# Mutating a nanobody against a DUF982 protein

The surface this nanobody covers is built from two helical stretches and neighbouring loops, with hydrophobic side chains set among charged ones. It belongs to a DUF982 domain-containing protein from the Rhizobium/Agrobacterium group.

Target sequence: MATGDWEKPVIIALPGFAHREVAGPFEALALLNEGWPTMAGAPFIKAKVACRAALEDRITPEQARRDFERAAREASRFQR

Starting nanobody: EVQLQESGGGLVQAGGSLRLSCAASGSTISNRSVGWYRQAPGKQREVVAVIMSGGETFYVDSVKGRFTISRDNAKNTVYLQMNSLKPEDTAVYYCNVYNPELPNGREWGKGTLVTVSS

Modelled complex:
């Protein structure tokens, strides 16, 4: 476990990826930049901004976790 | 599967510079997100610098202005240029590559030791 990681990972399911556990803002930001299913909308934009801020130590990792979780929830709706 | 090998660590006096390399083999990392982390004895591993697949870079506040992450796609290698080194920079430095084909998304190198003497 690395400093900056989330205490509990966010669990996701995206088509074409085996990646299911997002441990922190680095993996979250990579995933948001590399084939996220919904590139428009407030949750997606907010998650990218928050994960970027957390990597720069401007906000806590847990603040970014909440924003990423919302983006993941919206993305899961488009995978039904 | 990618294999990561860090190099360039060593002993350096405070104020000095080192360049770390993270060389990848087995697959390309040119379009992948790469992070440098460090771990001092008895401490948690911490993020130092990140270069995203699109080229954006991020640094923890304690190294901003002193460290630079970069990549050389022709050599399949990511670098960490460390200037103005301080004793608190002493740690084992690891690189990490984001890999969406793994359940946790992480592939780690074996690390390279950097020791900064006063």
């Amino acid at each position: 476990m690395a400093t900056g990681d989330w205490e509990k990972p966010v669990i996701i399911a995206l088509p074409g990826f085996a990646h299911r556990e997002v441990a922190g803002p680095f993996e979250a930001l990579a995933l948001l930049n590399e084939g996220w299913p919904t590139m428009a909308g407030a949750p997606f934009i907010k998650a990218k901004v928050a994960c970027r801020a957390a990597l720069e130590d401007r906000i806590t990792p847990e603040q970014a976790r909440r924003d990423f979780e919302r983006a993941a929830r919206e993305a899961s709706r488009f995978q039904r | 599967e990618v294999q990561l090998q860090e190099s360039g660590g060593g002993l350096v006096q405070a104020g000095g510079s080192l360049r770390l390399s993270c060389a990848a083999s087995g697959s390309t990392i040119s379009n992948r997100s790469v992070g440098w982390y460090r771990q001092a004895p008895g401490k948690q591993r911490e993020v130092v610098a990140v270069i995203m697949s699109g080229g954006e870079t991020f640094y923890v506040d304690s190294v901003k202005g002193r460290f630079t992450i970069s990549r050389d796609n022709a050599k399949n290698t990511v670098y960490l240029q460390m200037n103005s080194l301080k004793p608190e920079d002493t740690a084992v430095y690891y690189c990490n590559v984001y890999n969406p084909e793994l359940p946790n998304g992480r592939e780690w190198g074996k690390g390279t030791l950097v020791t900064v003497s006063s």

All structures and outcomes here come from computational predictions assessed at the interface, and none is measured. Numbering runs sequentially along each chain, without an antibody scheme. Each round mutates the best design so far, called the template, and is compared with it.

## Round 1: R32A and G35L

The CDR1 pair R32A and G35L is predicted to weaken binding greatly. Arg32 originally grazes target Glu34, and Gly35 grazes target Phe26. The variant cannot be placed reliably. Lost charge or crowding by leucine could be responsible, and the template stays.

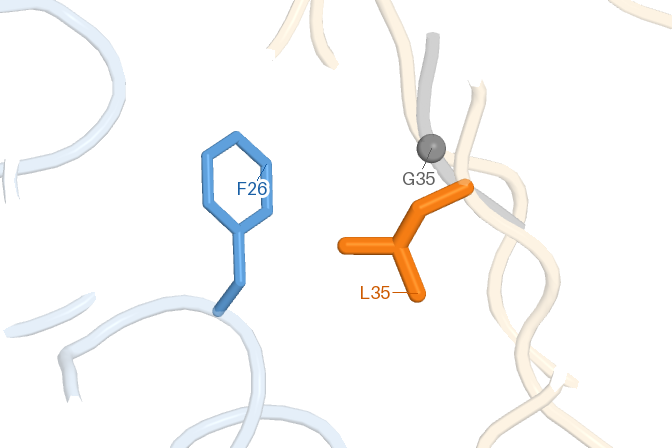
G35L near target Phe26, with the old side chain gray, the new one orange and target residues blue. Dashes in these pictures mark polar contacts in a single prediction; a bond that most other predictions lack is treated as absent in the text.

## Round 2: G54A and E101N

With G54A and E101N, engagement with the target likely fades. Position 54 in CDR2 makes no lasting contact either way, while position 101 in CDR3 trades a faint touch on target Ala18 for one on Phe17. Binder Phe58 loses target Leu55, but these small shifts explain little. Both mutations are dropped.

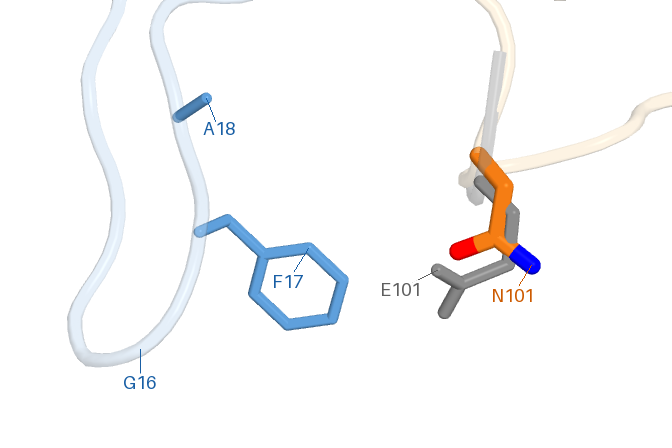
E101N beside target Gly16, Phe17 and Ala18.

## Round 3: S33V and F58L

Following S33V and F58L, predicted binding is sharply reduced. In the template, CDR1 Ser33 rests on target Phe26 and hydrogen-bonds to Glu34, while CDR2 Phe58 covers target Leu29, Arg52, Leu55 and Glu56. Valine removes the hydroxyl and leucine the ring. No dependable pose emerges to separate their effects, and neither is kept.

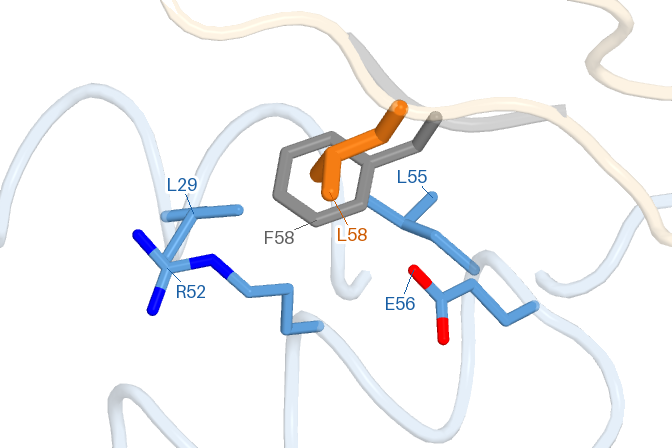
F58L with target Leu29, Arg52, Leu55 and Glu56.

## Round 4: Y98Q

For Y98Q alone, modelled binding worsens greatly. CDR3 Tyr98 hydrogen-bonds to target His19 and lies against His19, Glu27, Ala30 and Leu31. The glutamine variant finds no reliable placement, suggesting that a flexible amide cannot replace this broad aromatic surface. Tyr98 stays.

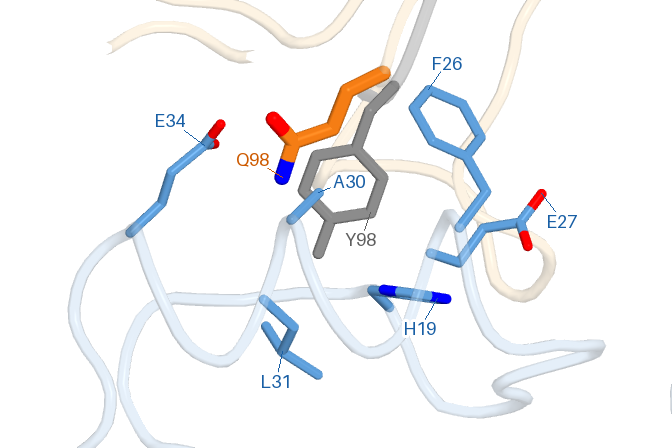
Y98Q laid onto the earlier pose, among target His19, Phe26, Glu27, Ala30, Leu31 and Glu34.

## Round 5: N96Y

The N96Y variant's engagement with the target likely intensifies. Asn96, at the base of CDR3, only skims target Phe26 and Glu27. Tyrosine settles against Phe26 and hydrogen-bonds to Glu27, so its reach and polar-tipped ring plausibly suit this mixed patch.

Binder Pro100 also gains contact with target Leu31 and Glu34, although Met52, Tyr98 and Pro103 give up some contacts. N96Y enters the template.

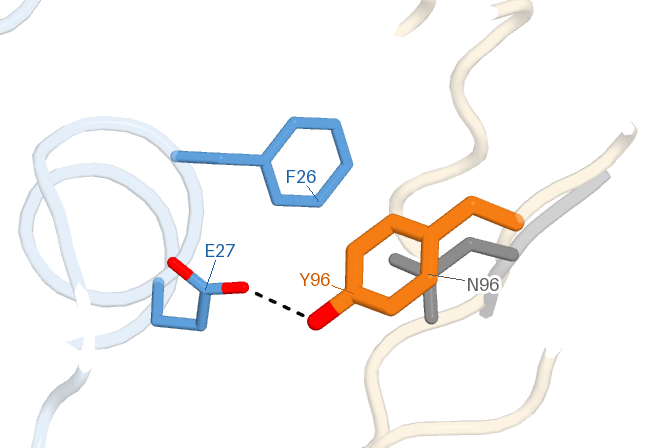
N96Y beside target Phe26 and Glu27.

## Round 6: M52Y and F58Q

After M52Y and F58Q in CDR2, computed binding falls steeply. Met52 sits against target Leu29 and Ala30, and Phe58 spans target Leu29, Arg52, Leu55 and Glu56. The variant's position is uncertain. Tyrosine may be too bulky or glutamine too polar, and the template is unchanged.

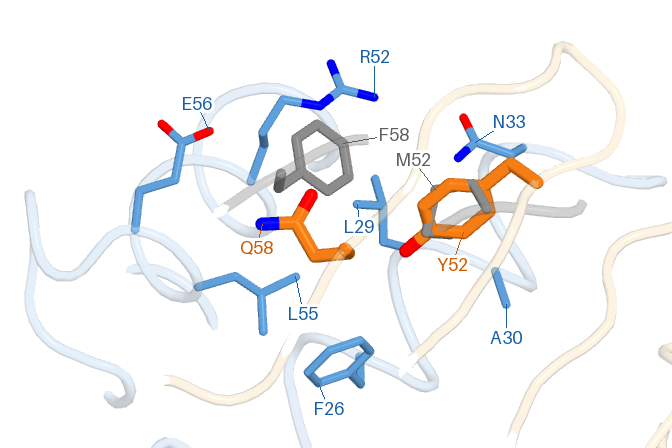
F58Q and M52Y with target Phe26, Leu29, Ala30, Asn33, Arg52, Leu55 and Glu56.

## Round 7: L102Q

With L102Q, predicted binding holds about level. CDR3 Leu102 only brushes target Arg20. In the variant, both Gln102 and binder Glu101 form backbone hydrogen bonds with Arg20, yet these bring no clear benefit, perhaps because they merely replace bonds to water. The template keeps leucine.

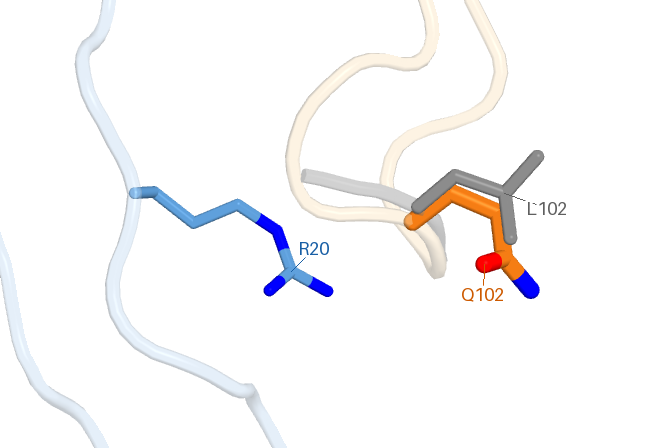
L102Q next to target Arg20.

## Round 8: S33D and Y96H

The S33D and Y96H variant's engagement likely fades severely. His96 retains tyrosine's contact with target Phe26 and its hydrogen bond to Glu27. Asp33 touches target Ala30 as well as the Phe26 that serine reached. Binder Phe58 loses target Leu55, and Pro100 loses target Glu34.

Contacts alone hardly explain so large a drop. A carboxylate against hydrophobic residues and near target Glu34 may be costly, but histidine could contribute too. Neither is kept.

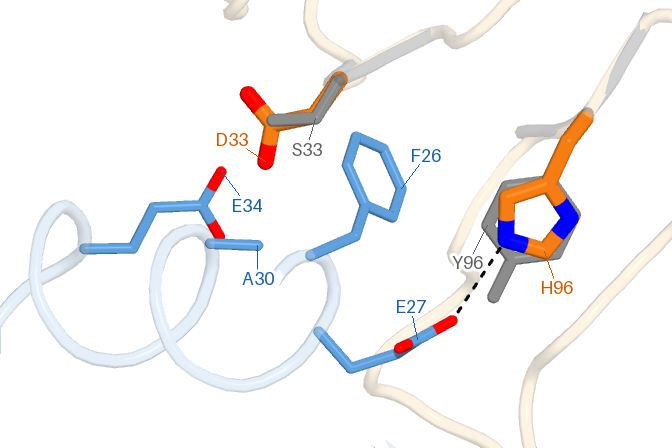
S33D and Y96H among target Phe26, Glu27, Ala30 and Glu34.

## Round 9: P100L and R106F

Following P100L and R106F in CDR3, modelled binding is greatly reduced. Pro100 normally leans on target Leu31 and Glu34, and Arg106 forms salt bridges with target Asp5 and Glu27. No trustworthy complex results. Losing proline's rigidity or arginine's charge could each matter, and the template stands.

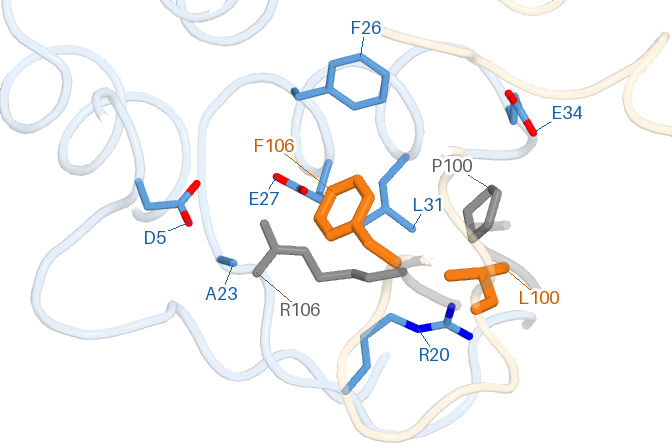
P100L and R106F laid onto the earlier pose, with target Asp5, Arg20, Ala23, Phe26, Glu27, Leu31 and Glu34.

## Round 10: Y98N and L102R

For Y98N with L102R, the prediction is much weaker binding. Tyr98 here covers target Phe26, Glu27 and Ala30. Asparagine keeps only Ala30 and adds a hydrogen bond to target Glu34, while binder Pro100 loses target Leu31 and Glu34. Arg102, like leucine, just grazes target Arg20.

Given round 4, the missing ring is the likelier cause, although arginine's effect is not isolated. Both are discarded.

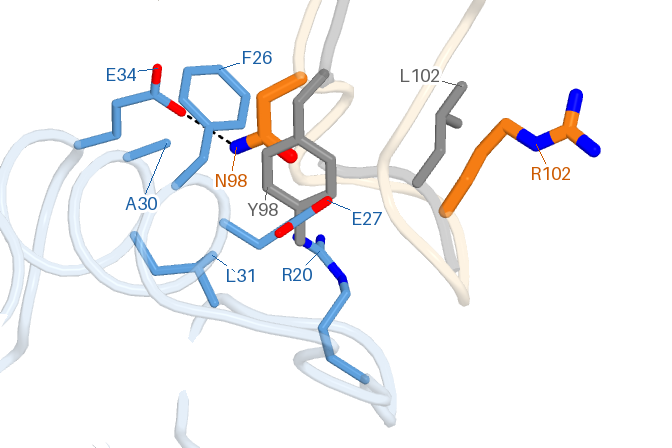
Y98N and L102R with target Arg20, Phe26, Glu27, Ala30, Leu31 and Glu34.

## Round 11: E101Q and R106P

With E101Q and R106P, engagement likely falls off sharply. Position 101 goes from no stable contact to skimming target Gly16. Pro106 loses arginine's salt bridges to target Asp5 and Glu27 and may also distort CDR3. Binder Tyr37 and Met52 gain contact with target Phe26, but binder Asp61 approaches the like-charged target Asp57. The template is retained.

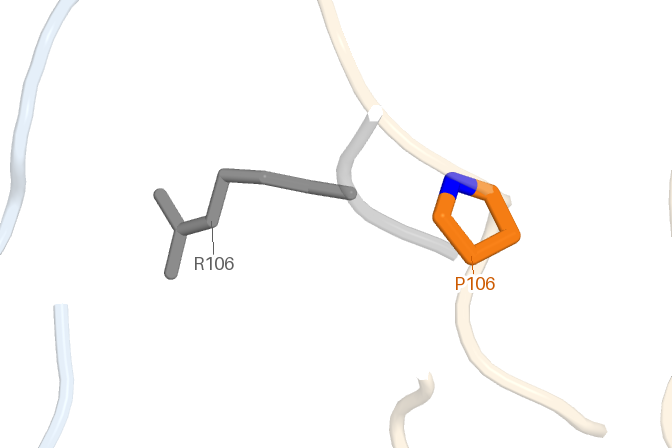
R106P with the old binder laid onto the new pose, where no target residue is close enough to be drawn.

## Round 12: P103N and R106H

Following P103N and R106H, computed binding is reduced. Asn103, like proline, only brushes the target loop around His19 and Arg20. Histidine, shorter than arginine and mostly neutral, gives up the salt bridges and merely grazes target Glu27. Lost charge pairing fits all the replacements of Arg106 seen here, though each has a companion mutation. The template stays.

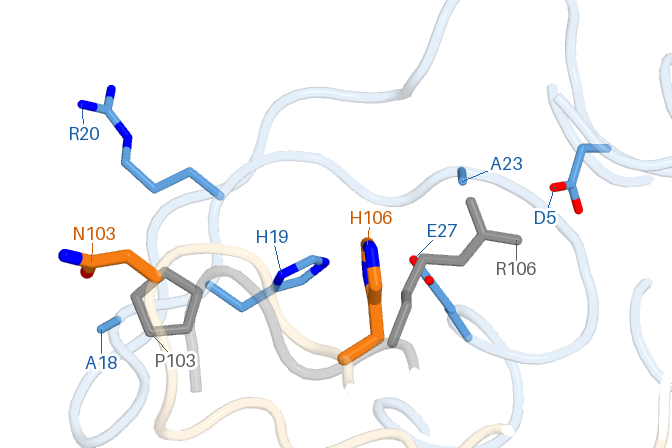
R106H and P103N with target Asp5, Ala18, His19, Arg20, Ala23 and Glu27.

## Round 13: S33D and L102M

For S33D with L102M, predicted binding worsens greatly. Ser33 rests on target Phe26, and Leu102 is marginal beside target Arg20. The variant has no reliable pose. Since position 102 tolerates glutamine and round 8 also contains S33D, suspicion falls on the aspartate. Neither mutation carries forward.

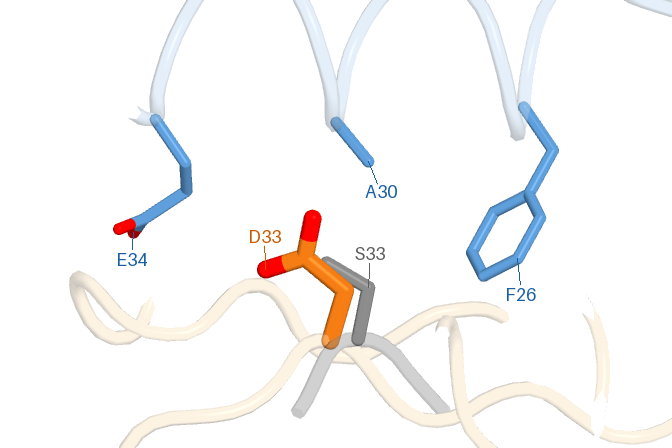
S33D near target Phe26, Ala30 and Glu34.

## Round 14: S33A and M52I

The S33A and M52I variant's engagement likely strengthens. Ala33 keeps serine's contact with target Phe26, adds Ala30 and hydrogen-bonds to Glu34 through the backbone. Ile52 holds target Leu29 but gives up methionine's contact with Ala30, and binder Pro100 loses target Glu34.

A small, uncharged residue at 33 may fit where valine and aspartate do not, but the credit belongs to the pair. Both join the template.

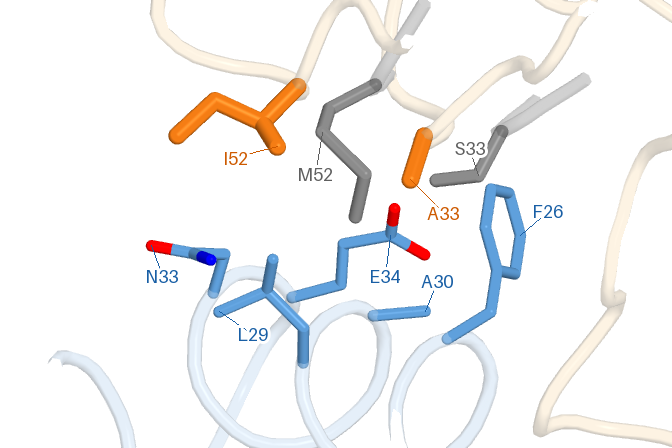
S33A and M52I among target Phe26, Leu29, Ala30, Asn33 and Glu34.

## Round 15: R32N

After R32N, modelled binding is reduced. In this template Arg32 forms a salt bridge with target Glu34, whereas the shorter, neutral asparagine makes no lasting contact. Binder Ala33 also loses its bond to Glu34, and Ile52 shifts from target Leu29 to Asn33. A new hydrogen bond from binder Ser53 to Glu34 apparently cannot compensate. Arg32 stays.

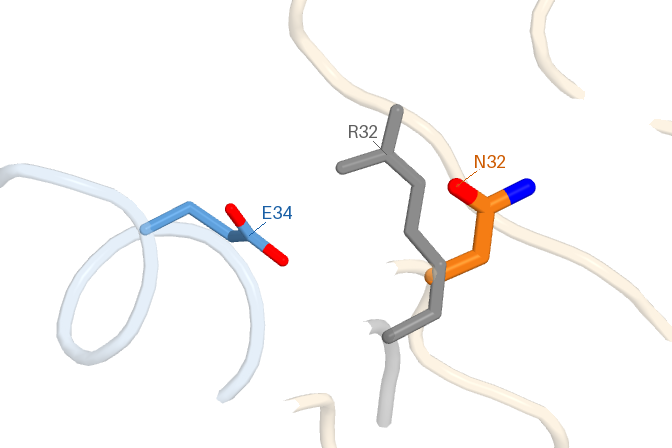
R32N near target Glu34.

## Round 16: I52M and N99F

With I52M and N99F, predicted binding worsens. Methionine touches target Phe26 and Ala30 in addition to isoleucine's Leu29, but binder Ala33 loses target Ala30 and its bond to Glu34. In CDR3, Asn99 grazes target Arg20 and Phe99 finds no steady partner. Methionine may displace the neighbouring CDR1 contacts, though its effect is not isolated. The template is unchanged.

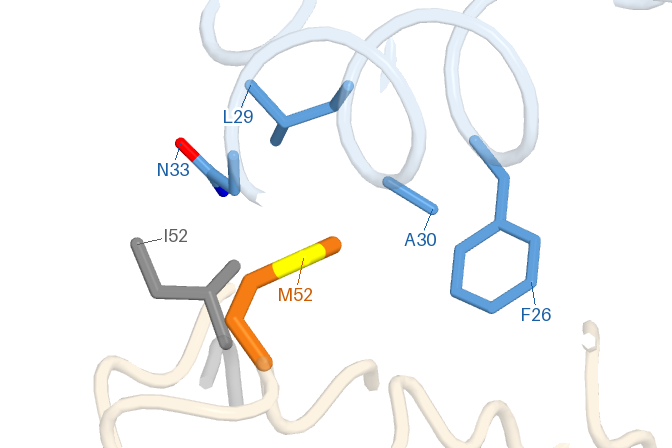
I52M with target Phe26, Leu29, Ala30 and Asn33.

## Round 17: F58I and N99F

The F58I and N99F variant's engagement likely intensifies. Ile58 keeps phenylalanine's contacts with target Arg52, Leu55 and Glu56 but releases Leu29. Phe99 skims target His19 where asparagine skimmed Arg20. Elsewhere, binder Arg45, Ser53 and Glu56 come to rest against target Ala2, Glu34 and Arg52, respectively, while some CDR3 contacts lapse.

The smaller residue at 58 may let the nanobody seat differently, but the contacts do not show which mutation helps. Both are kept.

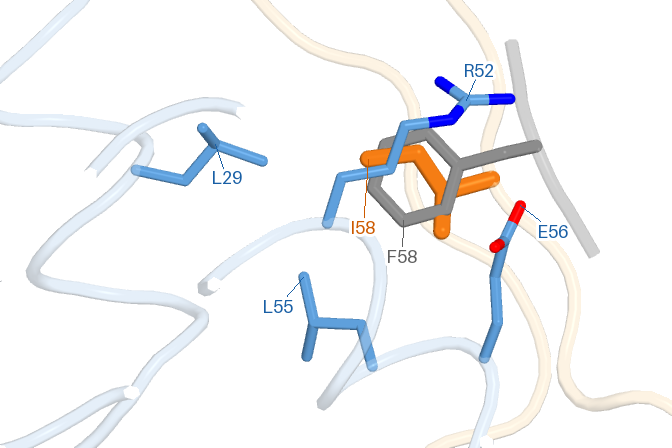
F58I with target Leu29, Arg52, Leu55 and Glu56.

## The resulting design

The best design overall carries S33A, M52I, F58I, N96Y and N99F. Its interface is modelled with confidence, and its predicted binding is far better than the starting nanobody's.

Final sequence: EVQLQESGGGLVQAGGSLRLSCAASGSTISNRAVGWYRQAPGKQREVVAVIISGGETIYVDSVKGRFTISRDNAKNTVYLQMNSLKPEDTAVYYCYVYFPELPNGREWGKGTLVTVSS

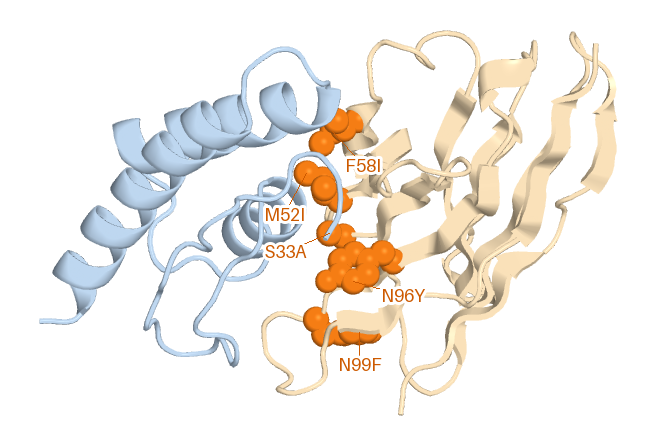
The final complex, with the target pale blue, the binder pale orange and side chains that differ from the start as orange spheres.

## What this target wants

The predictions favor aromatic residues over the target helix running from Phe26 to Glu34. Binder Tyr96 meets Phe26 and Glu27, while Tyr98 covers His19, Glu27, Ala30 and Leu31. Binder Pro100 adds contact with target Phe17 and Leu31.

They also favor positive charge beside this patch, with binder Arg32 pairing with target Glu34 and Arg106 with target Glu27. The evidence is most direct for positions 32, 96 and 98, each tested alone.

Compact nonpolar residues appear to suit the rest: binder Ala33 against target Phe26 and Ala30, Ile52 against target Leu29, and Ile58 against target Arg52, Leu55 and Glu56. Each arrives in a pair, and the poor result with leucine at 58, also paired, cautions against treating similar side chains as interchangeable.

The predictions argue against amides at 98, removing either arginine, and aspartate at 33. Extra hydrogen bonds to the target's Arg20 loop bring no clear computed gain.